# Reading a nanobody interface on a phospholipid/glycerol acyltransferase

A glutamate sits on a loop just past the end of a helix, offering a binder both a charged side chain and a stretch of open backbone. It belongs to our target, a phospholipid/glycerol acyltransferase domain-containing protein from an unclassified Candidatus Omnitrophota bacterium, and the binder is a nanobody (VHH). All structures and binding effects discussed here are inferred by computation, and none has been observed in an experiment.

Target sequence: MLYEILKPVAVLLVKLLFRIEIKGKEKIPQKGGFILASNHLSYLDPIILGVASPQKLYFLAKKELFTNKLFASLVKRLGAIPLKREKTEVSTFKTAIKILREDKPLVIFPQGKRSYQINELKKGVGFLFKKTEVPIIVAKIRGSEKVLPPGKKFIRLGKIKIKFASLKGVKKEEEIETICSKLSHQLKSL

Starting nanobody: QVQLVESGGGLVQAGGSLRLSCAASGFTSSIYSSYWYRQAPGKEREWVAAIKKYNGKTEYADSVKGRFTISRDNAKNTVYLQMNSLKPEDTAVYYCYVLYFGPYWGQGTQVTVSA

This is the structural model for those sequences.
């Protein structure tokens, strides 16, 4: 399909324009569902994550992300899925569970303020972890805010760094609040 | 402590069959997505087969489709790989891999297919 052709081109372009540095890529499972919990500094971050990951990543996102047709086409090819009914918490989590149970990775930005992500998902990492029993992989992005700063139209040259790691110290038995607290700490320290 | 132990590897002639087993211990859940990978000498580890947690659907790499079958026995916490019509290019160390709150790998079992 066009995705397998376009991704290598996108990877090359991102490497040339942003000199992307990826550490911990081996922590990302090459097959199977997982939660990828990332900080969020720029509207480019979903694209950057998609380029860095060996698996296609999936995103549940507000319709506003899909307003610009060129950008919308790119993010849809990278796995962005518009969710029309943002206020229905049950349908949002049912969709997220279905994605994870189909062995598809789901990206969540739990601390992002500049996000087209459905608001209910920001706090839902612990619930999804316990409900689906998939791993949580943590991603820390640095430099993307300098490449496409908030309120700017033009992409700038700059270096982007991404670090991946498994979420440490979480077990099946832990409370959702504890899982979210450990996630927040690891996002800050990574 | 979670552990995965592969068994059933060995030497077999081309066209032959082997059945690999991956016994899991230390898991508190009996159902999880399971995978087989293999690594030939001098090559990167590659995915071979998957069986999904919730619906039991199977997937295969194109190179083994129609010859290999993944299955699981949830009562024994064991995943199997039935390998039929083996070819010399199937020679590799085969690894069991499980996603269960975190990724887990077995230590591997050698499969050698002679011409």
């Amino acid at each position: 399909m066009l995705y397998e052709i376009l991704k290598p081109v996108a990877v090359l372009l991102v490497k040339l324009l942003f000199r992307i540095e990826i550490k911990g890529k081996e922590k990302i499972p090459q097959k199977g569902g997982f939660i990828l919990a990332s900080n969020h500094l720029s509207y480019l971050d979903p694209i950057i994550l998609g380029v860095a990951s060996p698996q296609k990543l999936y995103f549940l996102a507000k319709k506003e992300l899909f307003t610009n047709k060129l950008f919308a086409s790119l993010v849809k090819r990278l796995g962005a899925i518009p969710l029309k009914r943002e206020k229905t918490e049950v349908s949002t989590f049912k969709t997220a569970i279905k994605i994870l149970r189909e062995d598809k990775p789901l990206v969540i930005f739990p601390q992002g303020k500049r996000s087209y992500q459905i608001n209910e998902l920001k706090k839902g990492v612990g619930f999804l972890f316990k409900k689906t029993e998939v791993p949580i992989i943590v991603a820390k992005i640095r430099g993307s805010e300098k490449v496409l700063p908030p309120g700017k139209k033009f992409i700038r040259l700059g270096k982007i760094k991404i670090k991946f790691a498994s979420l440490k110290g979480v077990k099946k038995e832990e409370e959702i609040e504890t899982i979210c607290s450990k996630l927040s700490h690891q996002l800050k320290s990574l | 402590q979670v552990q995965l132990v592969e068994s059933g590897g060995g030497l077999v002639q081309a066209g032959g069959s082997l059945r690999l087993s991956c016994a899991a211990s230390g898991f508190t859940s009996s159902i999880y997505s399971s995978y087989w990978y293999r690594q030939a000498p001098g090559k990167e580890r590659e995915w071979v087969a998957a069986i999904k947690k919730y619906n039991g659907k199977t997937e295969y790499a194109d190179s083994v489709k129609g010859r290999f079958t993944i299955s699981r026995d949830n009562a024994k916490n064991t995943v199997y790989l039935q390998m039929n019509s083996l070819k010399p290019e199937d020679t590799a160390v085969y690894y069991c891999y499980v996603l269960y709150f975190g990724p887990y790998w077995g230590q591997g079992t050698q499969v050698t297919v002679s011409a």

Numbering runs sequentially along each chain and follows no antibody scheme. The glutamate is target E133, and its loop continues through V134 and P135. Nearby lie a second target loop, P29 to G33, and a third bearing D103.

In the starting model, the binder's CDR1 hydrogen-bonds to target D103 through S33 and Y35. In CDR2, binder K53 pairs with target E133 and binder Y54 rests against target R101. CDR3 lays L99, F101 and P103 across the surface around target P135. Each variant is built on the running best and compared with it.

## Variant 1: F101G

The predicted verdict on F101G is detrimental. Binder F101, in CDR3, rests against target F129, E133 and K172, and its backbone hydrogen-bonds to that of E133. With glycine, the nanobody cannot be placed reliably on the target. Removing the ring probably costs nonpolar surface and loosens the loop that presents this backbone. The starting design remains the running best.

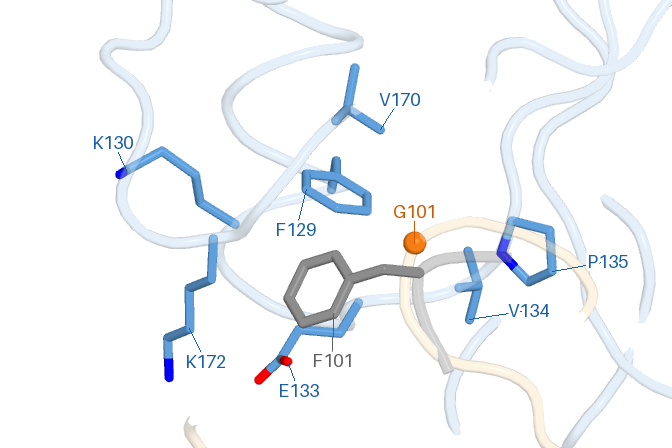
F101G near target F129, E133 and K172, with the old side chain in gray, the new one in orange and target residues in blue. Dashes in these pictures mark polar contacts in a single prediction; the discussion ignores those that don't recur across predictions.

## Variant 2: K53S

K53S gives a worse binder, by prediction. Binder K53, in CDR2, forms a salt bridge with target E133, whereas the serine variant has no dependable bound model. Serine is short and neutral, so the likely cause is the loss of both reach and charge. The lysine stays.

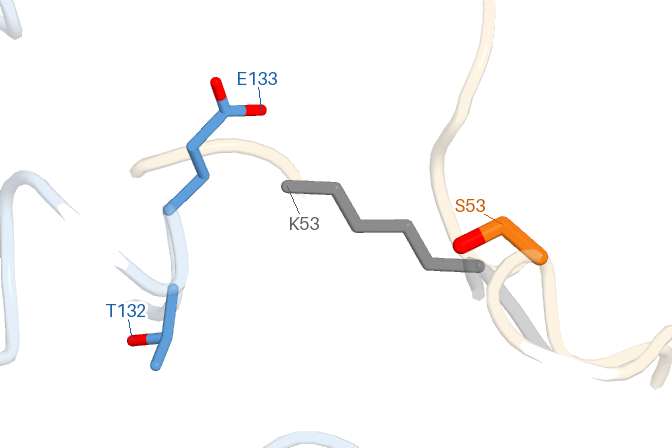
K53S beside target T132 and E133.

## Variant 3: L99N

With L99N on the binder, predicted binding is up sharply against the running best. The CDR3 leucine lies against target P29, G32 and P135. Asparagine keeps the P135 contact and hydrogen-bonds to the backbone of target G33. Elsewhere, binder Y35 settles against target D103, and binder Y100 against target E133.

An amide suits exposed backbone, but leucine may also simply be an awkward shape for this spot. One substitution cannot separate those explanations. L99N is carried forward.

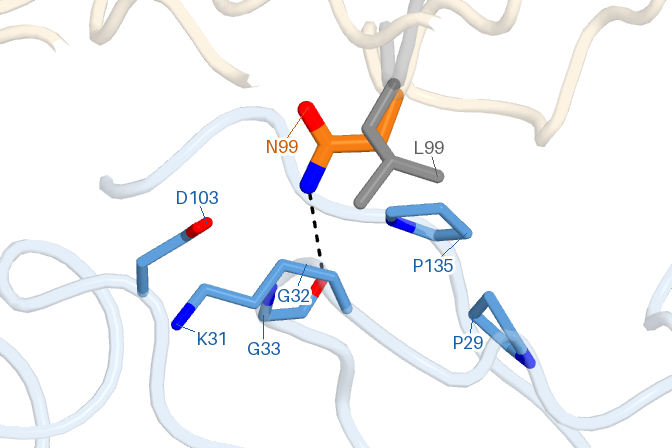
L99N among target P29, G32, G33 and P135.

## Variant 4: Y35K

Y35K likely makes a far poorer binder than the running best. Binder Y35, in CDR1, covers target K31, G32 and D103 and hydrogen-bonds to that aspartate. The lysine variant finds no convincing way to dock. Lysine could in principle pair with the aspartate, but it lacks a flat ring to lay over the loop and would bring positive charge near target K31. Tyrosine is retained.

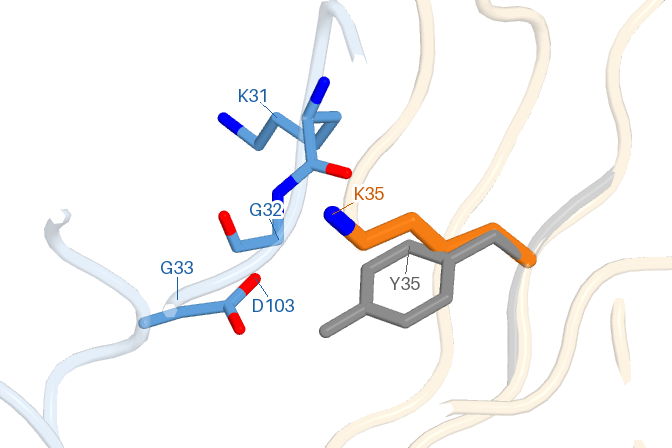
Y35K, with the variant laid onto the earlier design's pose, near target K31, G32 and D103.

## Variant 5: E59D

For E59D, the binding outlook is likely negative. Binder E59, in CDR2, forms a salt bridge with target K31 while sitting close to the like charge of target D103. Aspartate keeps the bridge and no longer crowds D103, so the contacts do not explain the decline. Glutamate's extra length may allow better geometry, and it stays.

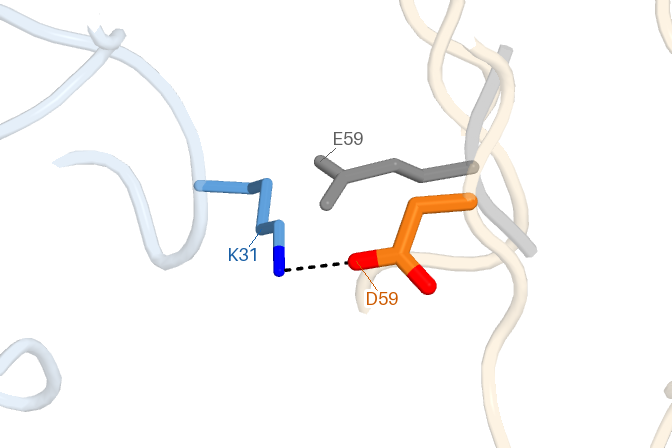
E59D beside target K31.

## Variant 6: Y35W

After Y35W, modelled binding of the target deteriorates. Tryptophan still covers target K31, G32 and D103, but the hydrogen bond to D103 is gone and the nanobody shifts. Binder Y37 and R45, both in the framework, lose their hydrogen bonds to the target's Q30–K31 stretch.

There are gains too: binder Y37 leans on target K31, and binder K52 and Y54 bond to the backbone of target E102 and T132, respectively. These apparently do not compensate, which suggests that tyrosine's size and hydroxyl matter as well as its aromatic character. The mutation is dropped.

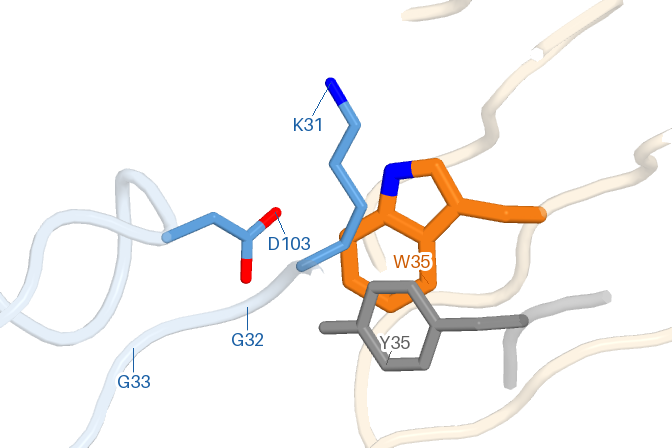
Y35W against target K31, G32 and D103.

## Variant 7: K53N and Y97L

The computed verdict on K53N with Y97L is strongly detrimental. Before the change, binder K53 pairs with target E133, and binder Y97, in CDR3, rests on target P29. Afterwards no trustworthy complex emerges. The pair removes both a positive charge and an aromatic face well suited to proline, and this variant alone cannot divide the blame. Neither is kept.

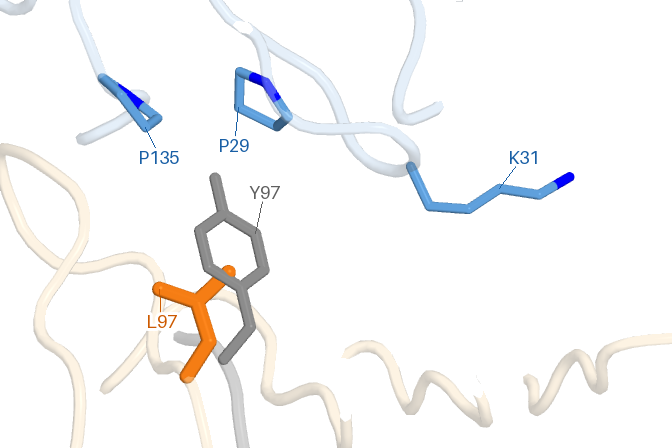
Y97L near target P29, K31 and P135.

## Variant 8: K53N

K53N alone yields a much worse predicted binder. The partner for target E133 is removed, and the binding mode again becomes uncertain. This mutation is enough to account for the previous result, so the effect of Y97L remains unknown. Serine and asparagine both falter at binder position 53, suggesting that a short polar group cannot replace a long cation. K53 stays.

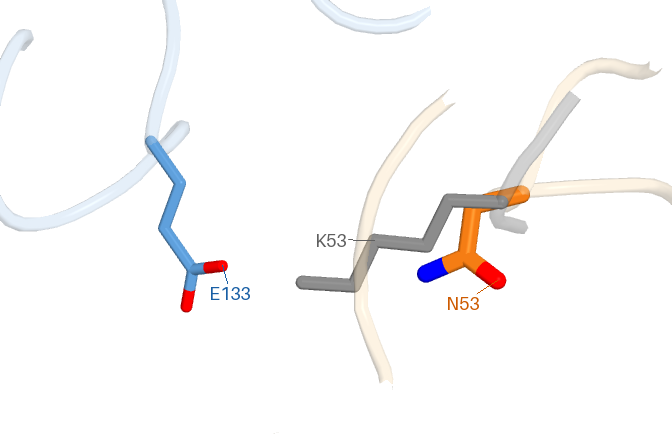
K53N beside target E133.

## Variant 9: G102L

With G102L on the binder, computed binding is essentially flat. Binder G102, in CDR3, only grazes target P135, and leucine merely brushes P135 and V170. The side chain seems to find room without finding a pocket, so its added nonpolar surface earns little. The running best keeps glycine.

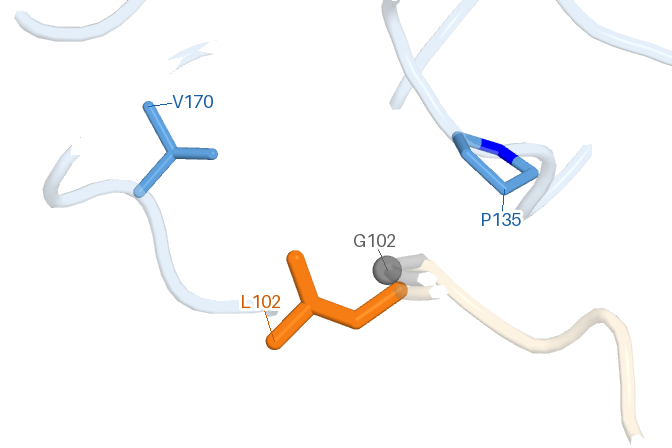
G102L near target P135 and V170.

## Variant 10: G102P

G102P is likely a far poorer binder than the running best. Glycine's light contact with target P135 gives way to no persistent contact at all. Binder Y35 also stops lying against target D103, binder Y37 loses its hydrogen bond to the backbone of target K31, and binder Y54 loses its bond to target R101.

Since leucine is tolerated, bulk is an unlikely cause. Proline restricts the backbone and may reshape CDR3 enough to disturb distant contacts. It is not adopted.

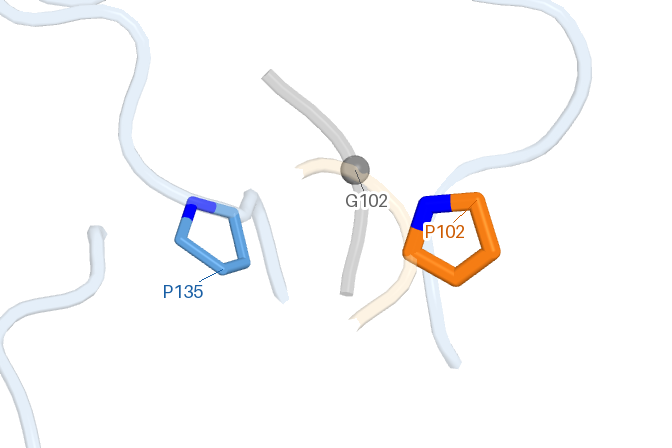
G102P beside target P135.

## Variant 11: Y54D and F101G

The predicted outlook for Y54D with F101G is strongly negative. Binder Y54, in CDR2, both rests on and hydrogen-bonds to target R101, while aspartate scarcely reaches it despite the opposite charge. Glycine at binder position 101 keeps the backbone bond to target E133 but gives up the ring's contacts with F129, E133 and K172.

Binder Y100 gains a hydrogen bond to target E133, but the salt bridge from binder K53 disappears, as does binder Y35's close fit against target D103. F101G is already unfavorable in the starting design, and the share due to Y54D is unresolved. Both are discarded.

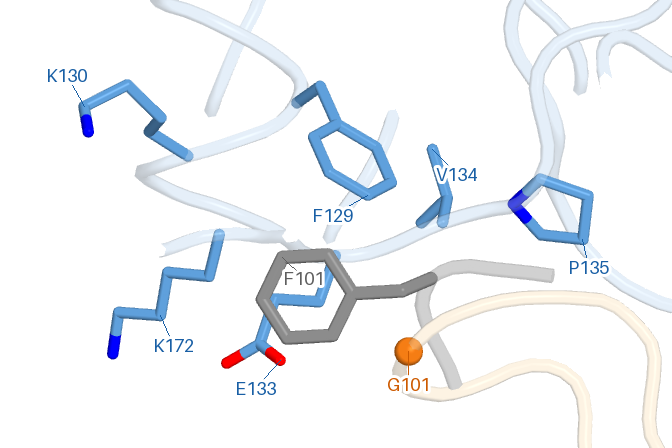
F101G near target F129, E133 and K172.

## Variant 12: N99A

After N99A, predicted binding remains comparable. Alanine still touches target P135 but cannot make asparagine's hydrogen bond to the backbone of target G33, and binder Y35 eases away from target D103. That bond therefore looks dispensable, and the large gain from L99N may owe more to removing leucine. The running best keeps asparagine.

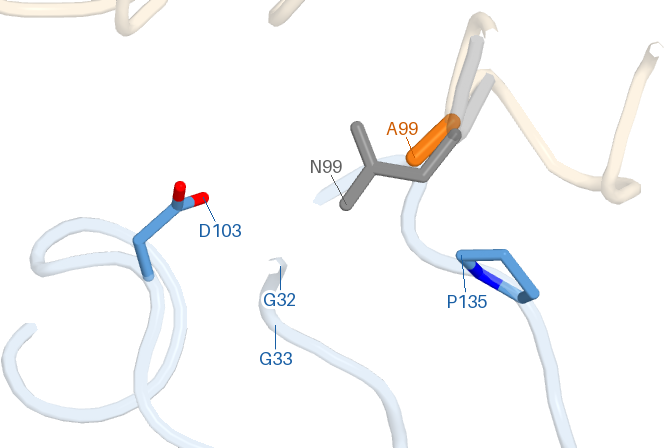
N99A near target G32, G33 and P135.

## Variant 13: N99I

The modelled verdict on N99I is beneficial. Isoleucine gives up the bond to target G33 and nestles against G32, V134 and P135. Binder G102 gains a backbone hydrogen bond with target E133, while binder Y54 loses its bond to target R101 and binder Y100 leaves E133.

Isoleucine and leucine are isomers, so their difference here is probably one of shape. Branching closer to the backbone may direct the side chain toward target V134 and away from P29. N99I becomes the running best.

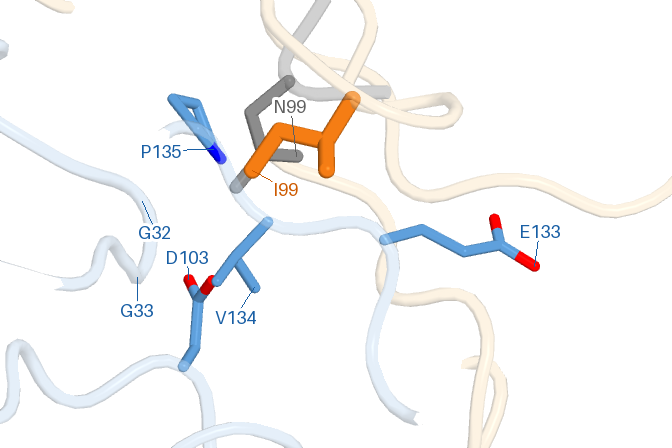
N99I against target G32, V134 and P135.

## Variant 14: I99N and P103Q

I99N with P103Q produces a better predicted binder. Asparagine trades isoleucine's contacts with target G32 and V134 for the G33 backbone bond. Binder P103, in CDR3, touches only target P135. Glutamine keeps that contact, extends to target I137, and hydrogen-bonds to target S166 and the backbone of target K27. Binder Y100 returns to target E133, while binder F101 leaves target K130 and binder G102 loses its backbone bond to E133.

This sequence differs from variant 3 only by P103Q, yet it surpasses variant 13, which itself surpasses variant 3. Glutamine thus earns the credit, probably because its long arm reaches polar groups that proline cannot engage. Both mutations are carried forward.

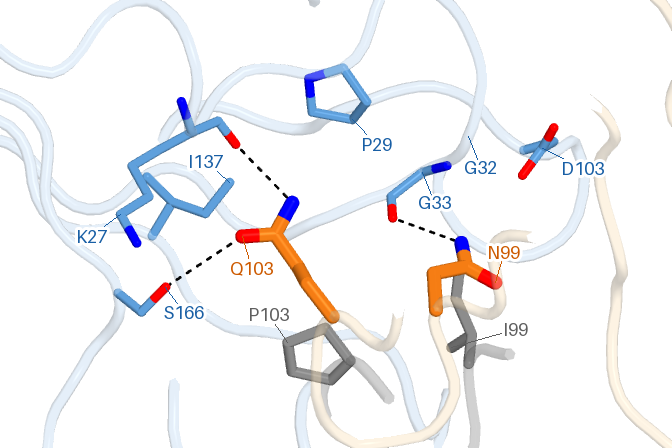
I99N and P103Q near target K27, G33, I137 and S166.

## Variant 15: F101H and G102V

With F101H and G102V on the binder, expected binding is down steeply. Histidine keeps phenylalanine's contacts with target F129, E133 and K172 and adds a hydrogen bond to E133, as does binder Y100. Valine, like glycine, only skims target P135. Meanwhile binder T28 loses its bond to target K172, and binder Q103 slips off target I137.

These contacts do not readily explain so large a drop. A more polar ring or a stiffer backbone could be responsible, but neither mutation is tested alone. The running best is unchanged.

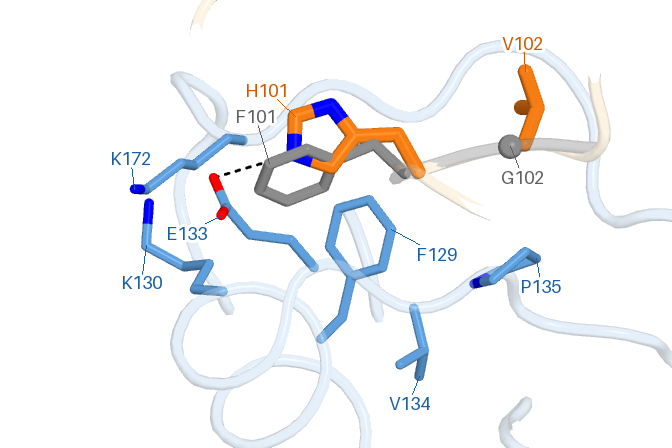
F101H and G102V near target F129, E133, P135 and K172.

## Variant 16: Y35S

Y35S likely makes a much poorer binder than the running best. Where tyrosine spans target K31, G32 and D103, serine holds no lasting contact. Binder S33 picks up a hydrogen bond to target D103, and binder Y37 and W47 lean on target Q30, but binder Q103 loses target I137. A hydroxyl seems of little use here without the ring that carries it to the target. Tyrosine stays.

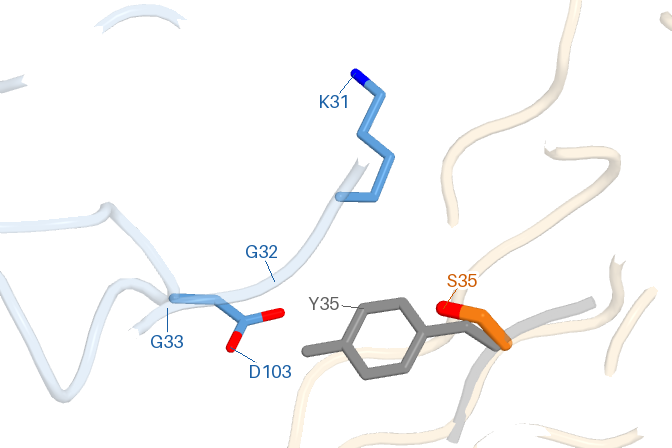
Y35S near target K31, G32 and D103.

## The final design

The overall best is variant 14, which differs from the start by L99N and P103Q. It is predicted to bind far better than the starting nanobody, and its interface is modelled with confidence.

Final sequence: QVQLVESGGGLVQAGGSLRLSCAASGFTSSIYSSYWYRQAPGKEREWVAAIKKYNGKTEYADSVKGRFTISRDNAKNTVYLQMNSLKPEDTAVYYCYVNYFGQYWGQGTQVTVSA

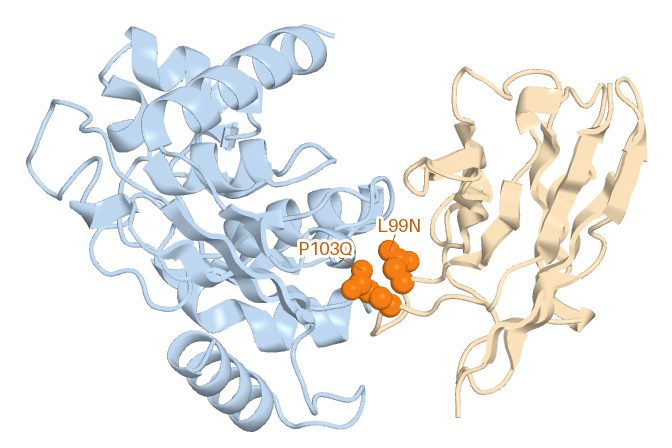
The final complex, with the target in pale blue, the binder in pale orange and the side chains that differ from the start as orange spheres.

## What this target wants

The predictions favor a binder that engages target E133 in complementary ways: a long cation at binder position 53 for its charge, and phenylalanine at binder position 101 to pair with its backbone and cover target F129 and K172. Across the site, they favor tyrosine at binder position 35, whose ring covers target K31 and G32 while its hydroxyl reaches D103. Binder framework residues Y37, R45 and W47 also hold the Q30–K31 stretch, and glutamate is preferred to aspartate at binder position 59, opposite target K31.

In CDR3, shape appears to matter more than polarity at position 99, where isoleucine, asparagine and alanine all fare better than leucine. Position 103 favors glutamine, which reaches target K27, I137 and S166. Its combination with isoleucine at 99 is untested.

The predictions argue against short neutral residues at binder position 53, glycine at 101, and lysine, serine or tryptophan at 35. Binder position 102 accepts glycine or leucine, but proline there is best avoided.